Editing a nanobody against the putative O-methyltransferase YrrM

Target, the putative O-methyltransferase YrrM from Bacteroidota (possibly one domain): MPRLLKAVQLETLKRGFTMPSDLQVGSLLRTLVASRPGGRFLELGTGLGLSLSWITEGMDPAASVISIENEQDYASFATELFADNEGVTILYTDGGRWLEQYTGPPFDLIFADTWPGKYNHLNEALALVKPGGFYVIDDMLPQPNWPEGHAERAKNLLHTLTSHDQFYVTNLAWSTGVVIAVKQSTAGFKSPWSSSGRDETE

Starting nanobody, numbered sequentially like the target: EVQLQESGGGLVQAGGSLRLSCAASGSISRIYIMGWYRQAPGKQREVVAVIARRGAAIYVDSVKGRFTISRDNAKNTVYLQMNSLKPEDTAVYYCNVFSVRRQRIEEWGKGTLVTVSS

All structures and binding effects described here were predicted by computation, and none was measured.

Candidate 1. Histidine in place of the nanobody's Tyr32 and leucine in place of Ile33 were predicted to be very harmful. Both original CDR1 residues had rested against target Leu81, and Ile33 also against Phe77. No reliable binding arrangement emerged, and the starting design remained the incumbent.

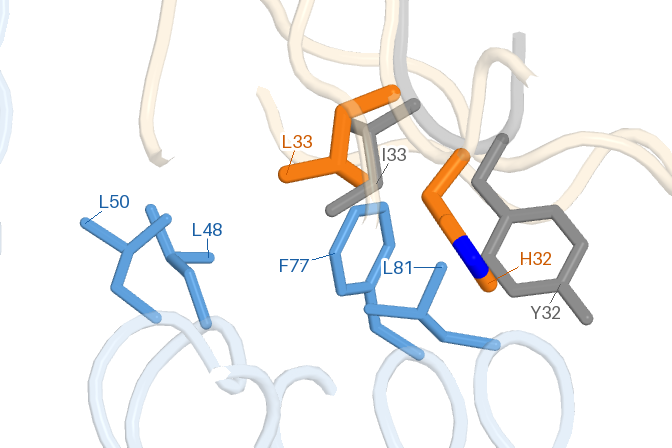
His32 and Leu33 near target Phe77 and Leu81, with old side chains gray, new ones orange and target residues blue. The close-ups each come from a single predicted structure, whose polar contacts are dashed; a bond that most other predictions lack is treated as absent in the text.

Candidate 2. Asparagine in place of both Ile31 and Tyr32, with leucine in place of Arg104, was predicted to be helpful. The nanobody shifted, and Asn31 hydrogen-bonded to the backbone of target Leu81, where Ile31 had made no lasting contact. Positions 32 and 104 let go of target Leu81 and Trp54, respectively, while the nanobody's Gln103 settled against Trp54. All three edits entered the incumbent.

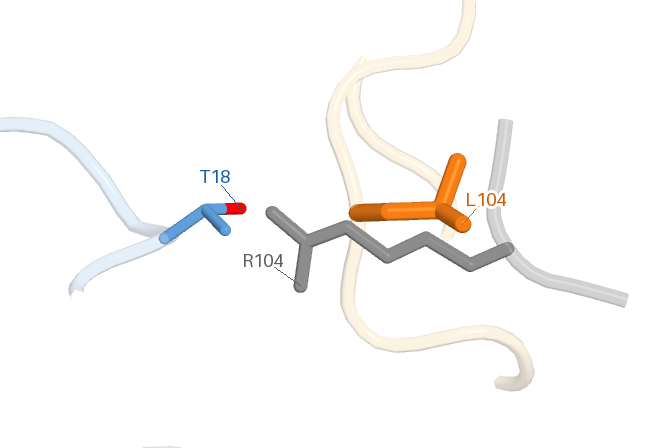
Leucine in place of Arg104 near target Thr18, with the old binder superimposed on the new pose.

Candidate 3. Isoleucine in place of Asn31, leucine in place of Ile58 and glycine in place of Gln103 were predicted to do great harm. Leu58 kept its predecessor's contacts, but position 31 lost its hydrogen bond, and Gly103 could not reproduce glutamine's bonds to target Ser53 and Trp54. These polar losses may have contributed.

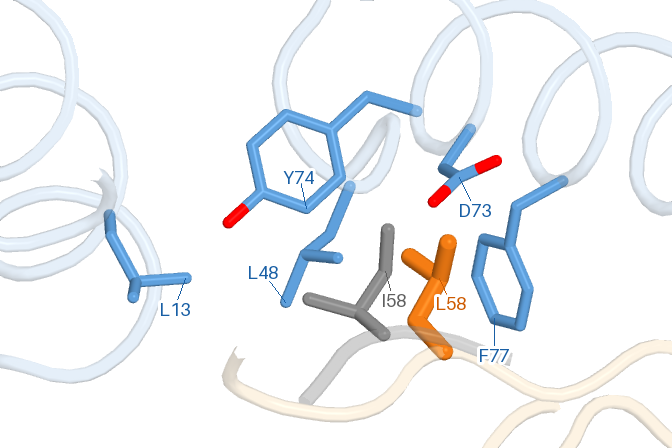
Leucine in place of Ile58 beside target Asp73, Tyr74 and Phe77.

Candidate 4. With serine in place of Arg30 and asparagine in place of Ser99, the prediction was helpful. Neither position engaged the target steadily before or after, but the nanobody's Arg101 gained a salt bridge to target Glu57. The benefit was presumably indirect, perhaps through loop shape. This candidate became the incumbent.

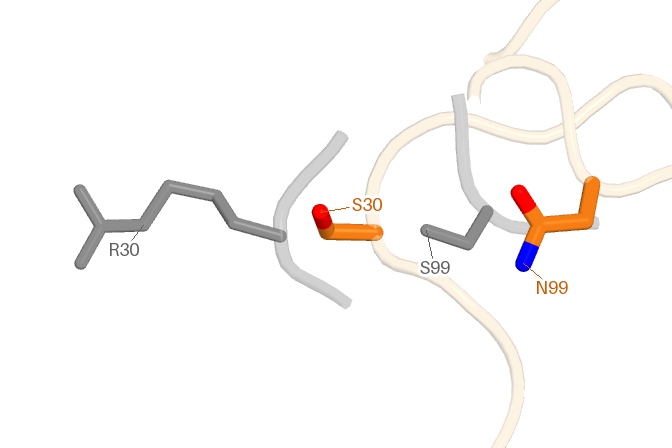
Serine in place of Arg30 and asparagine in place of Ser99, with no target residue close enough to draw.

Candidate 5. Lysine in place of Val50, leucine in place of Asn96 and serine in place of Val100 were predicted to be severely harmful. No dependable complex was found. Val50 had lain against target Leu13 and Phe77, a hydrophobic setting probably ill suited to a charge, and leucine could not replace Asn96's side-chain hydrogen bond to the Leu13 backbone.

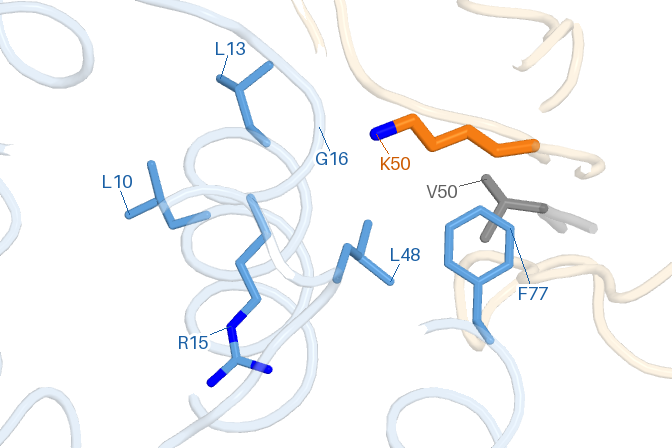
Lysine in place of Val50 near target Leu10, Leu13 and Phe77.

Candidate 6. Threonine in place of Asn31, with phenylalanine in place of both Gly55 and Leu104, was predicted to be very harmful. The binding arrangement became uncertain. In the incumbent, Gly55's backbone bonded to target Glu80 and Leu104 touched target Phe17; a bulky ring may have fitted poorly at either site.

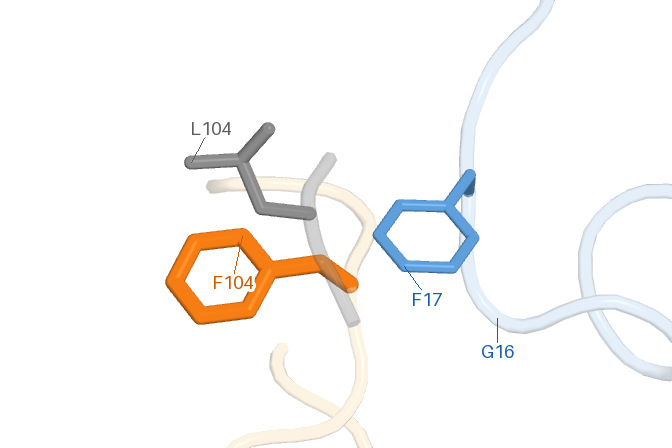
Phenylalanine in place of Leu104 near target Gly16 and Phe17.

Candidate 7. For glycine in place of Arg54, tyrosine in place of Gly55 and isoleucine in place of Asn96, the predicted harm was large. The nanobody moved, and Tyr55 met target Arg3, Lys6, Ala7 and Leu10. These contacts evidently did not repay the loss of both backbone bonds to target Glu80, Arg54's salt bridge to Asp84 and Asn96's bond to Leu13.

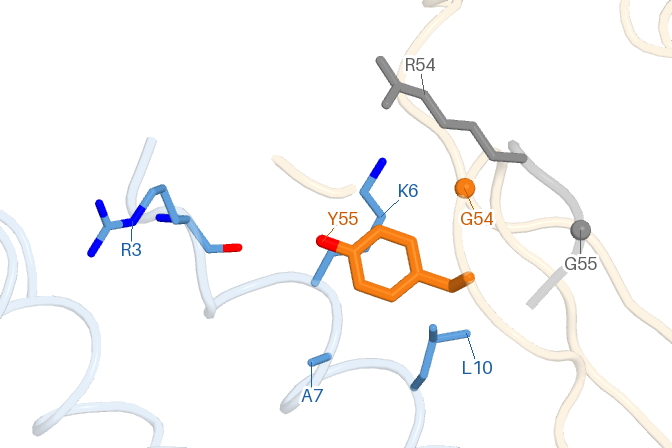
Gly54 and Tyr55 with target Arg3, Lys6, Ala7 and Leu10, the old binder superimposed on the new pose.

Candidate 8. Arginine in place of Ala52, phenylalanine in place of Ile58 and lysine in place of Arg102 were predicted to be highly harmful. No trustworthy pose resulted. Ala52 and Ile58 had both leaned on target Phe77, so enlarging them may have crowded that ring; Arg102 had only grazed target Phe17.

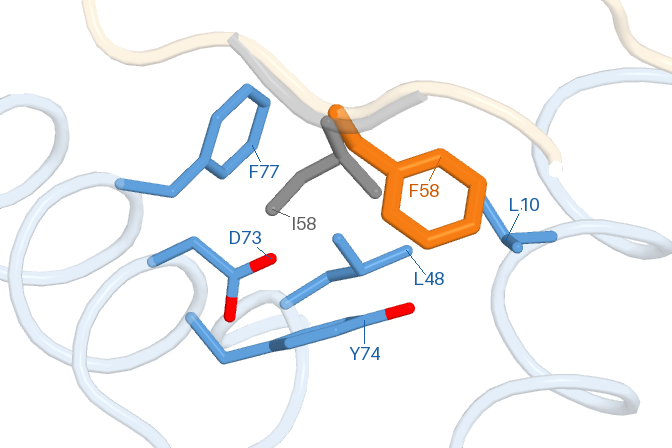
Phenylalanine in place of Ile58 near target Tyr74 and Phe77, with the variant superimposed on the earlier pose.

Candidate 9. Leucine in place of Ile33 and tyrosine in place of Arg101 were predicted to be very harmful. Isoleucine had reached target Leu13, Phe77 and Leu81, whereas leucine reached only Phe77, suggesting that branching mattered. Tyr101 lay against target Ser53 but had no charge to pair with Glu57.

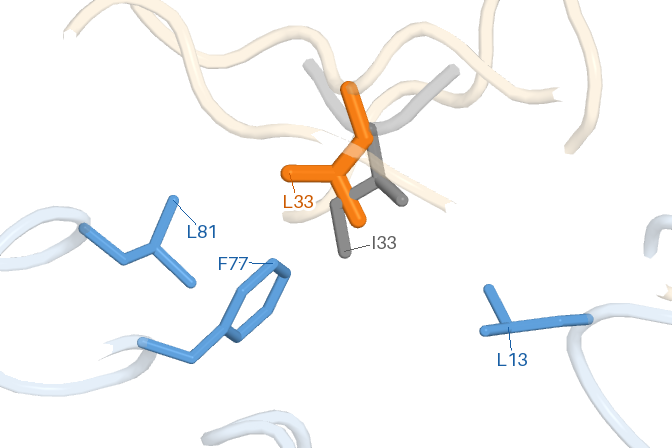
Leucine in place of Ile33 beside target Leu13, Phe77 and Leu81.

Candidate 10. Threonine in place of Arg54 and leucine in place of Ile58 were predicted to be harmful. Thr54 bonded to target Glu80 without the Asp84 salt bridge, and Leu58 added a contact with target Leu13. The pose shifted, however, parting the nanobody's Asn31 from target Leu81 and its Ile33 from Leu13, which may have offset the gains.

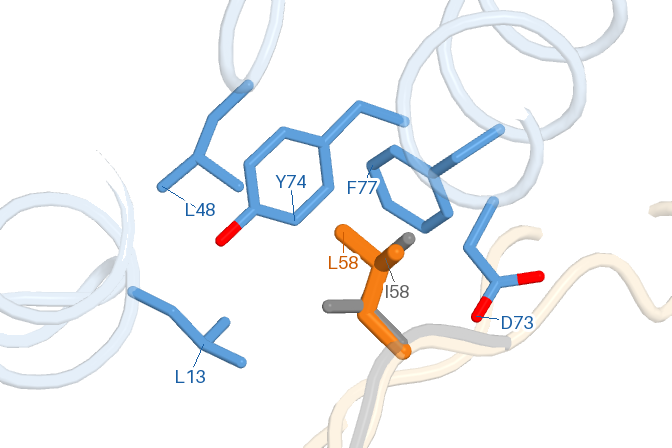
Leucine in place of Ile58 near target Leu13, Tyr74 and Phe77, with the old binder superimposed on the new pose.

Candidate 11. Harm was predicted for isoleucine in place of Phe98 and tyrosine in place of Ile105. As the nanobody shifted, position 98 traded target Thr12 and Leu13 for Phe17, and position 105 left the target's Lys14–Gly16 stretch without finding a new partner. CDR3 apparently fitted this surface less well.

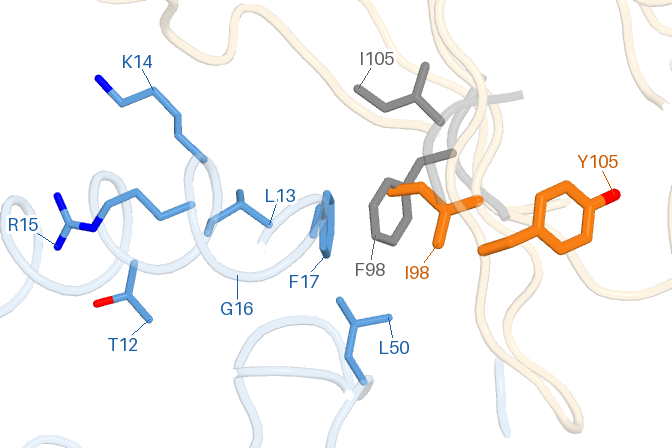
Ile98 and Tyr105 near the target stretch from Thr12 to Phe17.

Candidate 12. Leucine in place of Asn31 and phenylalanine in place of Ile105 were predicted to be harmless, though no better. Leu31 exchanged the hydrogen bond for nonpolar contact with target Leu81, and Phe105 met target Phe17. These contacts may have balanced the loss of the framework's hold on target Lys14 in the shifted pose. The incumbent stayed.

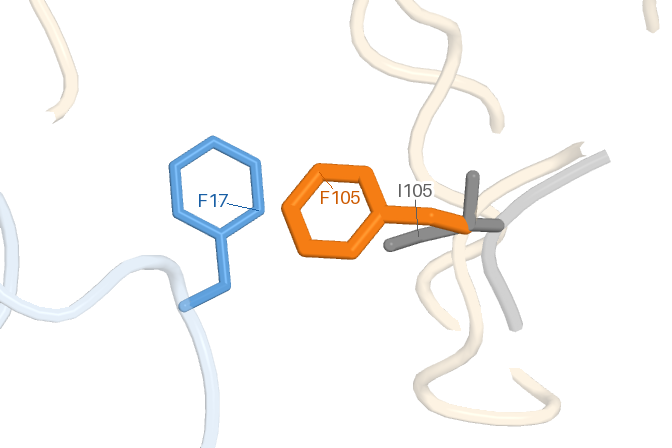
Phenylalanine in place of Ile105 near target Phe17, with the old binder superimposed on the new pose.

Candidate 13. Proline in place of Arg54, asparagine in place of Arg101 and phenylalanine in place of Ile105 were predicted to be severely harmful. Both salt bridges vanished, and Phe105 found no lasting partner in the altered pose. Pro54 merely brushed target Glu80, plausibly because proline has no backbone amide hydrogen to donate.

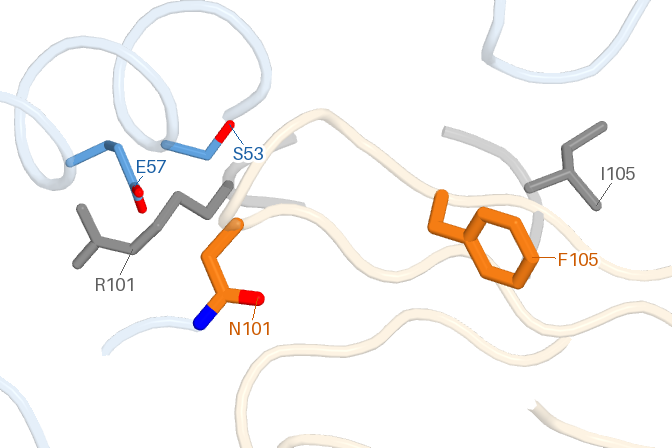
Asn101 and Phe105 with target Ser53 and Glu57, the old binder superimposed on the new pose.

Candidate 14. Threonine in place of both Asn31 and Ala56, with leucine in place of Gln103, was predicted to be very harmful. Thr56 added a bond to target Glu80 and Leu103 a backbone bond to Thr18, but glutamine's bonds to target Leu50 and Trp54 disappeared. The shifted nanobody also lost its bonds from positions 31, 96 and 101, and the losses seemingly prevailed.

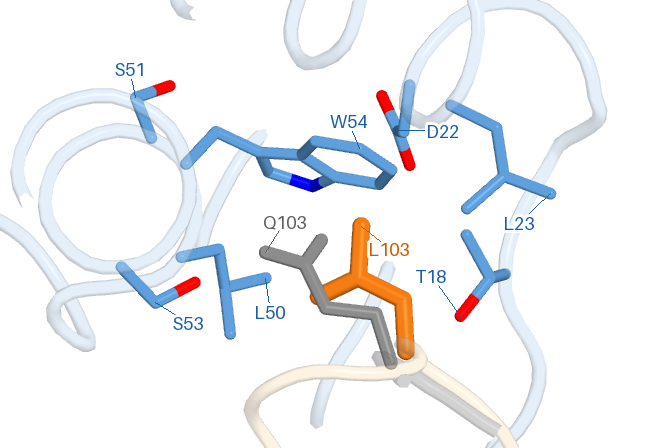
Leucine in place of Gln103 among target Thr18, Leu50 and Trp54.

Candidate 15. Proline in place of Val50 and glycine in place of Arg54 were predicted to be helpful. Proline's nonpolar ring kept target Leu13 and Phe77 and added Leu10. Gly54 preserved the backbone bond to target Glu80, so the Asp84 salt bridge appeared dispensable. The nanobody's Gln103 also paired backbone to backbone with target Thr18. Both edits joined the incumbent.

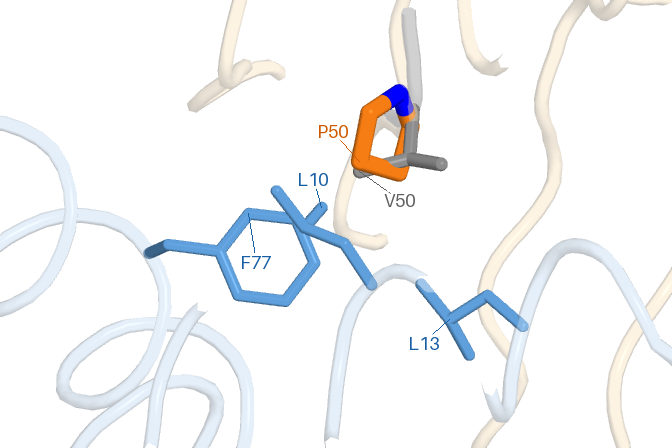
Proline in place of Val50 beside target Leu10, Leu13 and Phe77.

Candidate 16. Lysine in place of Arg101 and glutamine in place of Leu104 were predicted to be harmful. Despite its charge, lysine did not sustain the bridge to target Glu57, perhaps for want of arginine's broad guanidinium group. Polar Gln104 only skimmed target Phe17, where leucine had nestled, and neighboring Gln103 lost bonds to target Thr18.

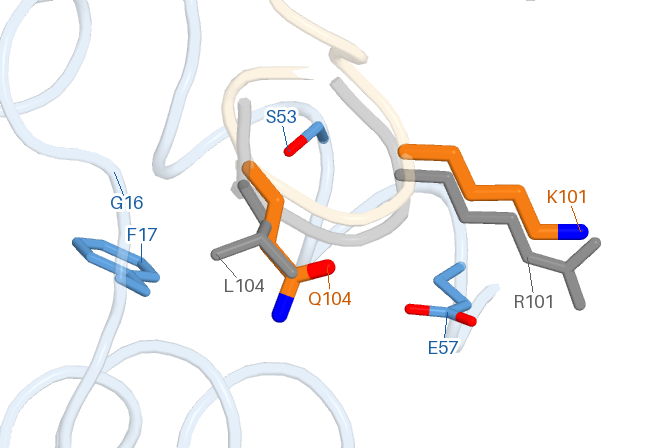
Lys101 and Gln104 with target Gly16, Phe17, Ser53 and Glu57.

Candidate 17. Proline in place of Ala52, arginine in place of Gly54 and leucine in place of Ile58 were predicted to do severe harm. No reliable pose was obtained. Earlier incumbents had carried Arg54, so suspicion fell more on the two positions that had flanked target Phe77.

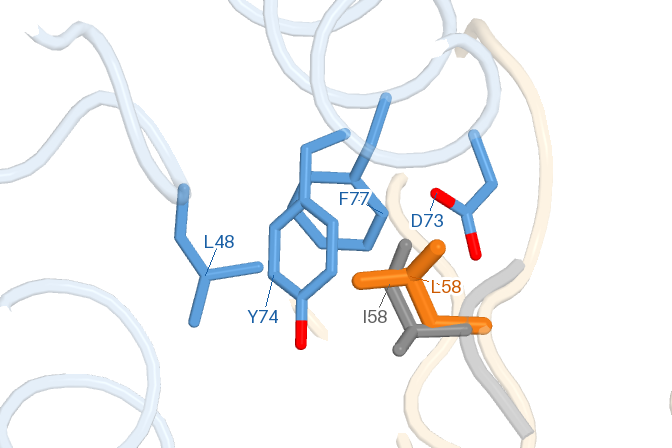
Leucine in place of Ile58 near target Asp73, Tyr74 and Phe77, with the variant superimposed on the earlier pose.

Candidate 18. Valine in place of Ile33, tryptophan in place of Ala57 and threonine in place of Gln103 were predicted to be very harmful. The complex could not be placed with confidence. Shorter side chains may have fallen short of Ile33's hydrophobic partners and of Gln103's bonds to target Thr18 and Leu50, while tryptophan added bulk near target Asp73 and Phe77.

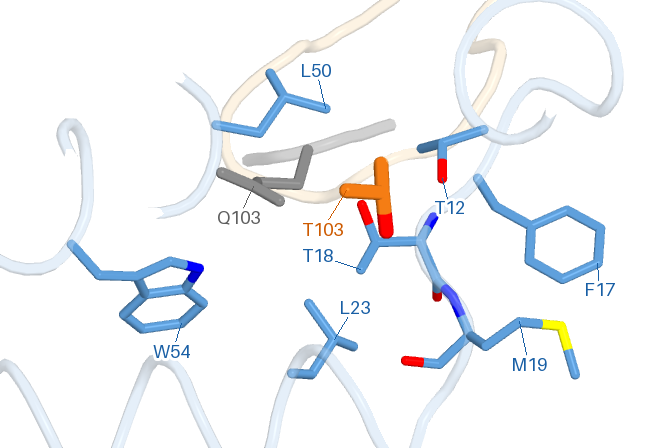
Threonine in place of Gln103 near target Thr18, Leu50 and Trp54, with the variant superimposed on the earlier pose.

Candidate 15 was the best design overall, with a confidently modelled interface and predicted binding far better than at the start. It carried Ser30, Asn31, Asn32, Pro50, Gly54, Asn99 and Leu104.

Final sequence: EVQLQESGGGLVQAGGSLRLSCAASGSISSNNIMGWYRQAPGKQREVVAPIARGGAAIYVDSVKGRFTISRDNAKNTVYLQMNSLKPEDTAVYYCNVFNVRRQLIEEWGKGTLVTVSS

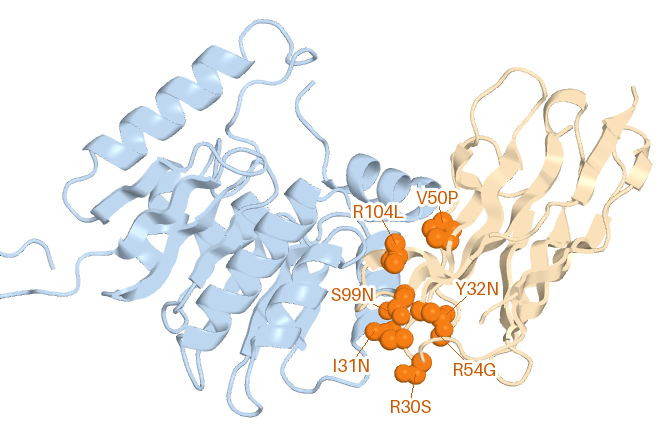
The final complex, with the target pale blue, the binder pale orange and side chains that differ from the start as orange spheres.

No edit was tested alone, so individual preferences remain inferences. The predictions favored compact nonpolar side chains over target Leu10, Leu13, Phe77 and Leu81, supplied by the nanobody's Ile33, Pro50, Ala52 and Ile58. They favored small residues at nanobody positions 54–56, with backbones bonding to target Glu80. Position 31 could meet target Leu81 with asparagine or, alongside Phe105, leucine.

In CDR3, the predictions favored Asn96 and Phe98 at target Leu13, Arg101 opposite Glu57, Gln103 bonding to Thr18 and Leu50 beside Trp54, and Leu104 against Phe17. They disfavored combinations that put charge at nanobody position 50, aromatic bulk at 55 or 58, or proline at 52 or 54. Even conservative replacements of Ile33, Ile58 and Arg101 appeared only in candidates predicted to be harmful.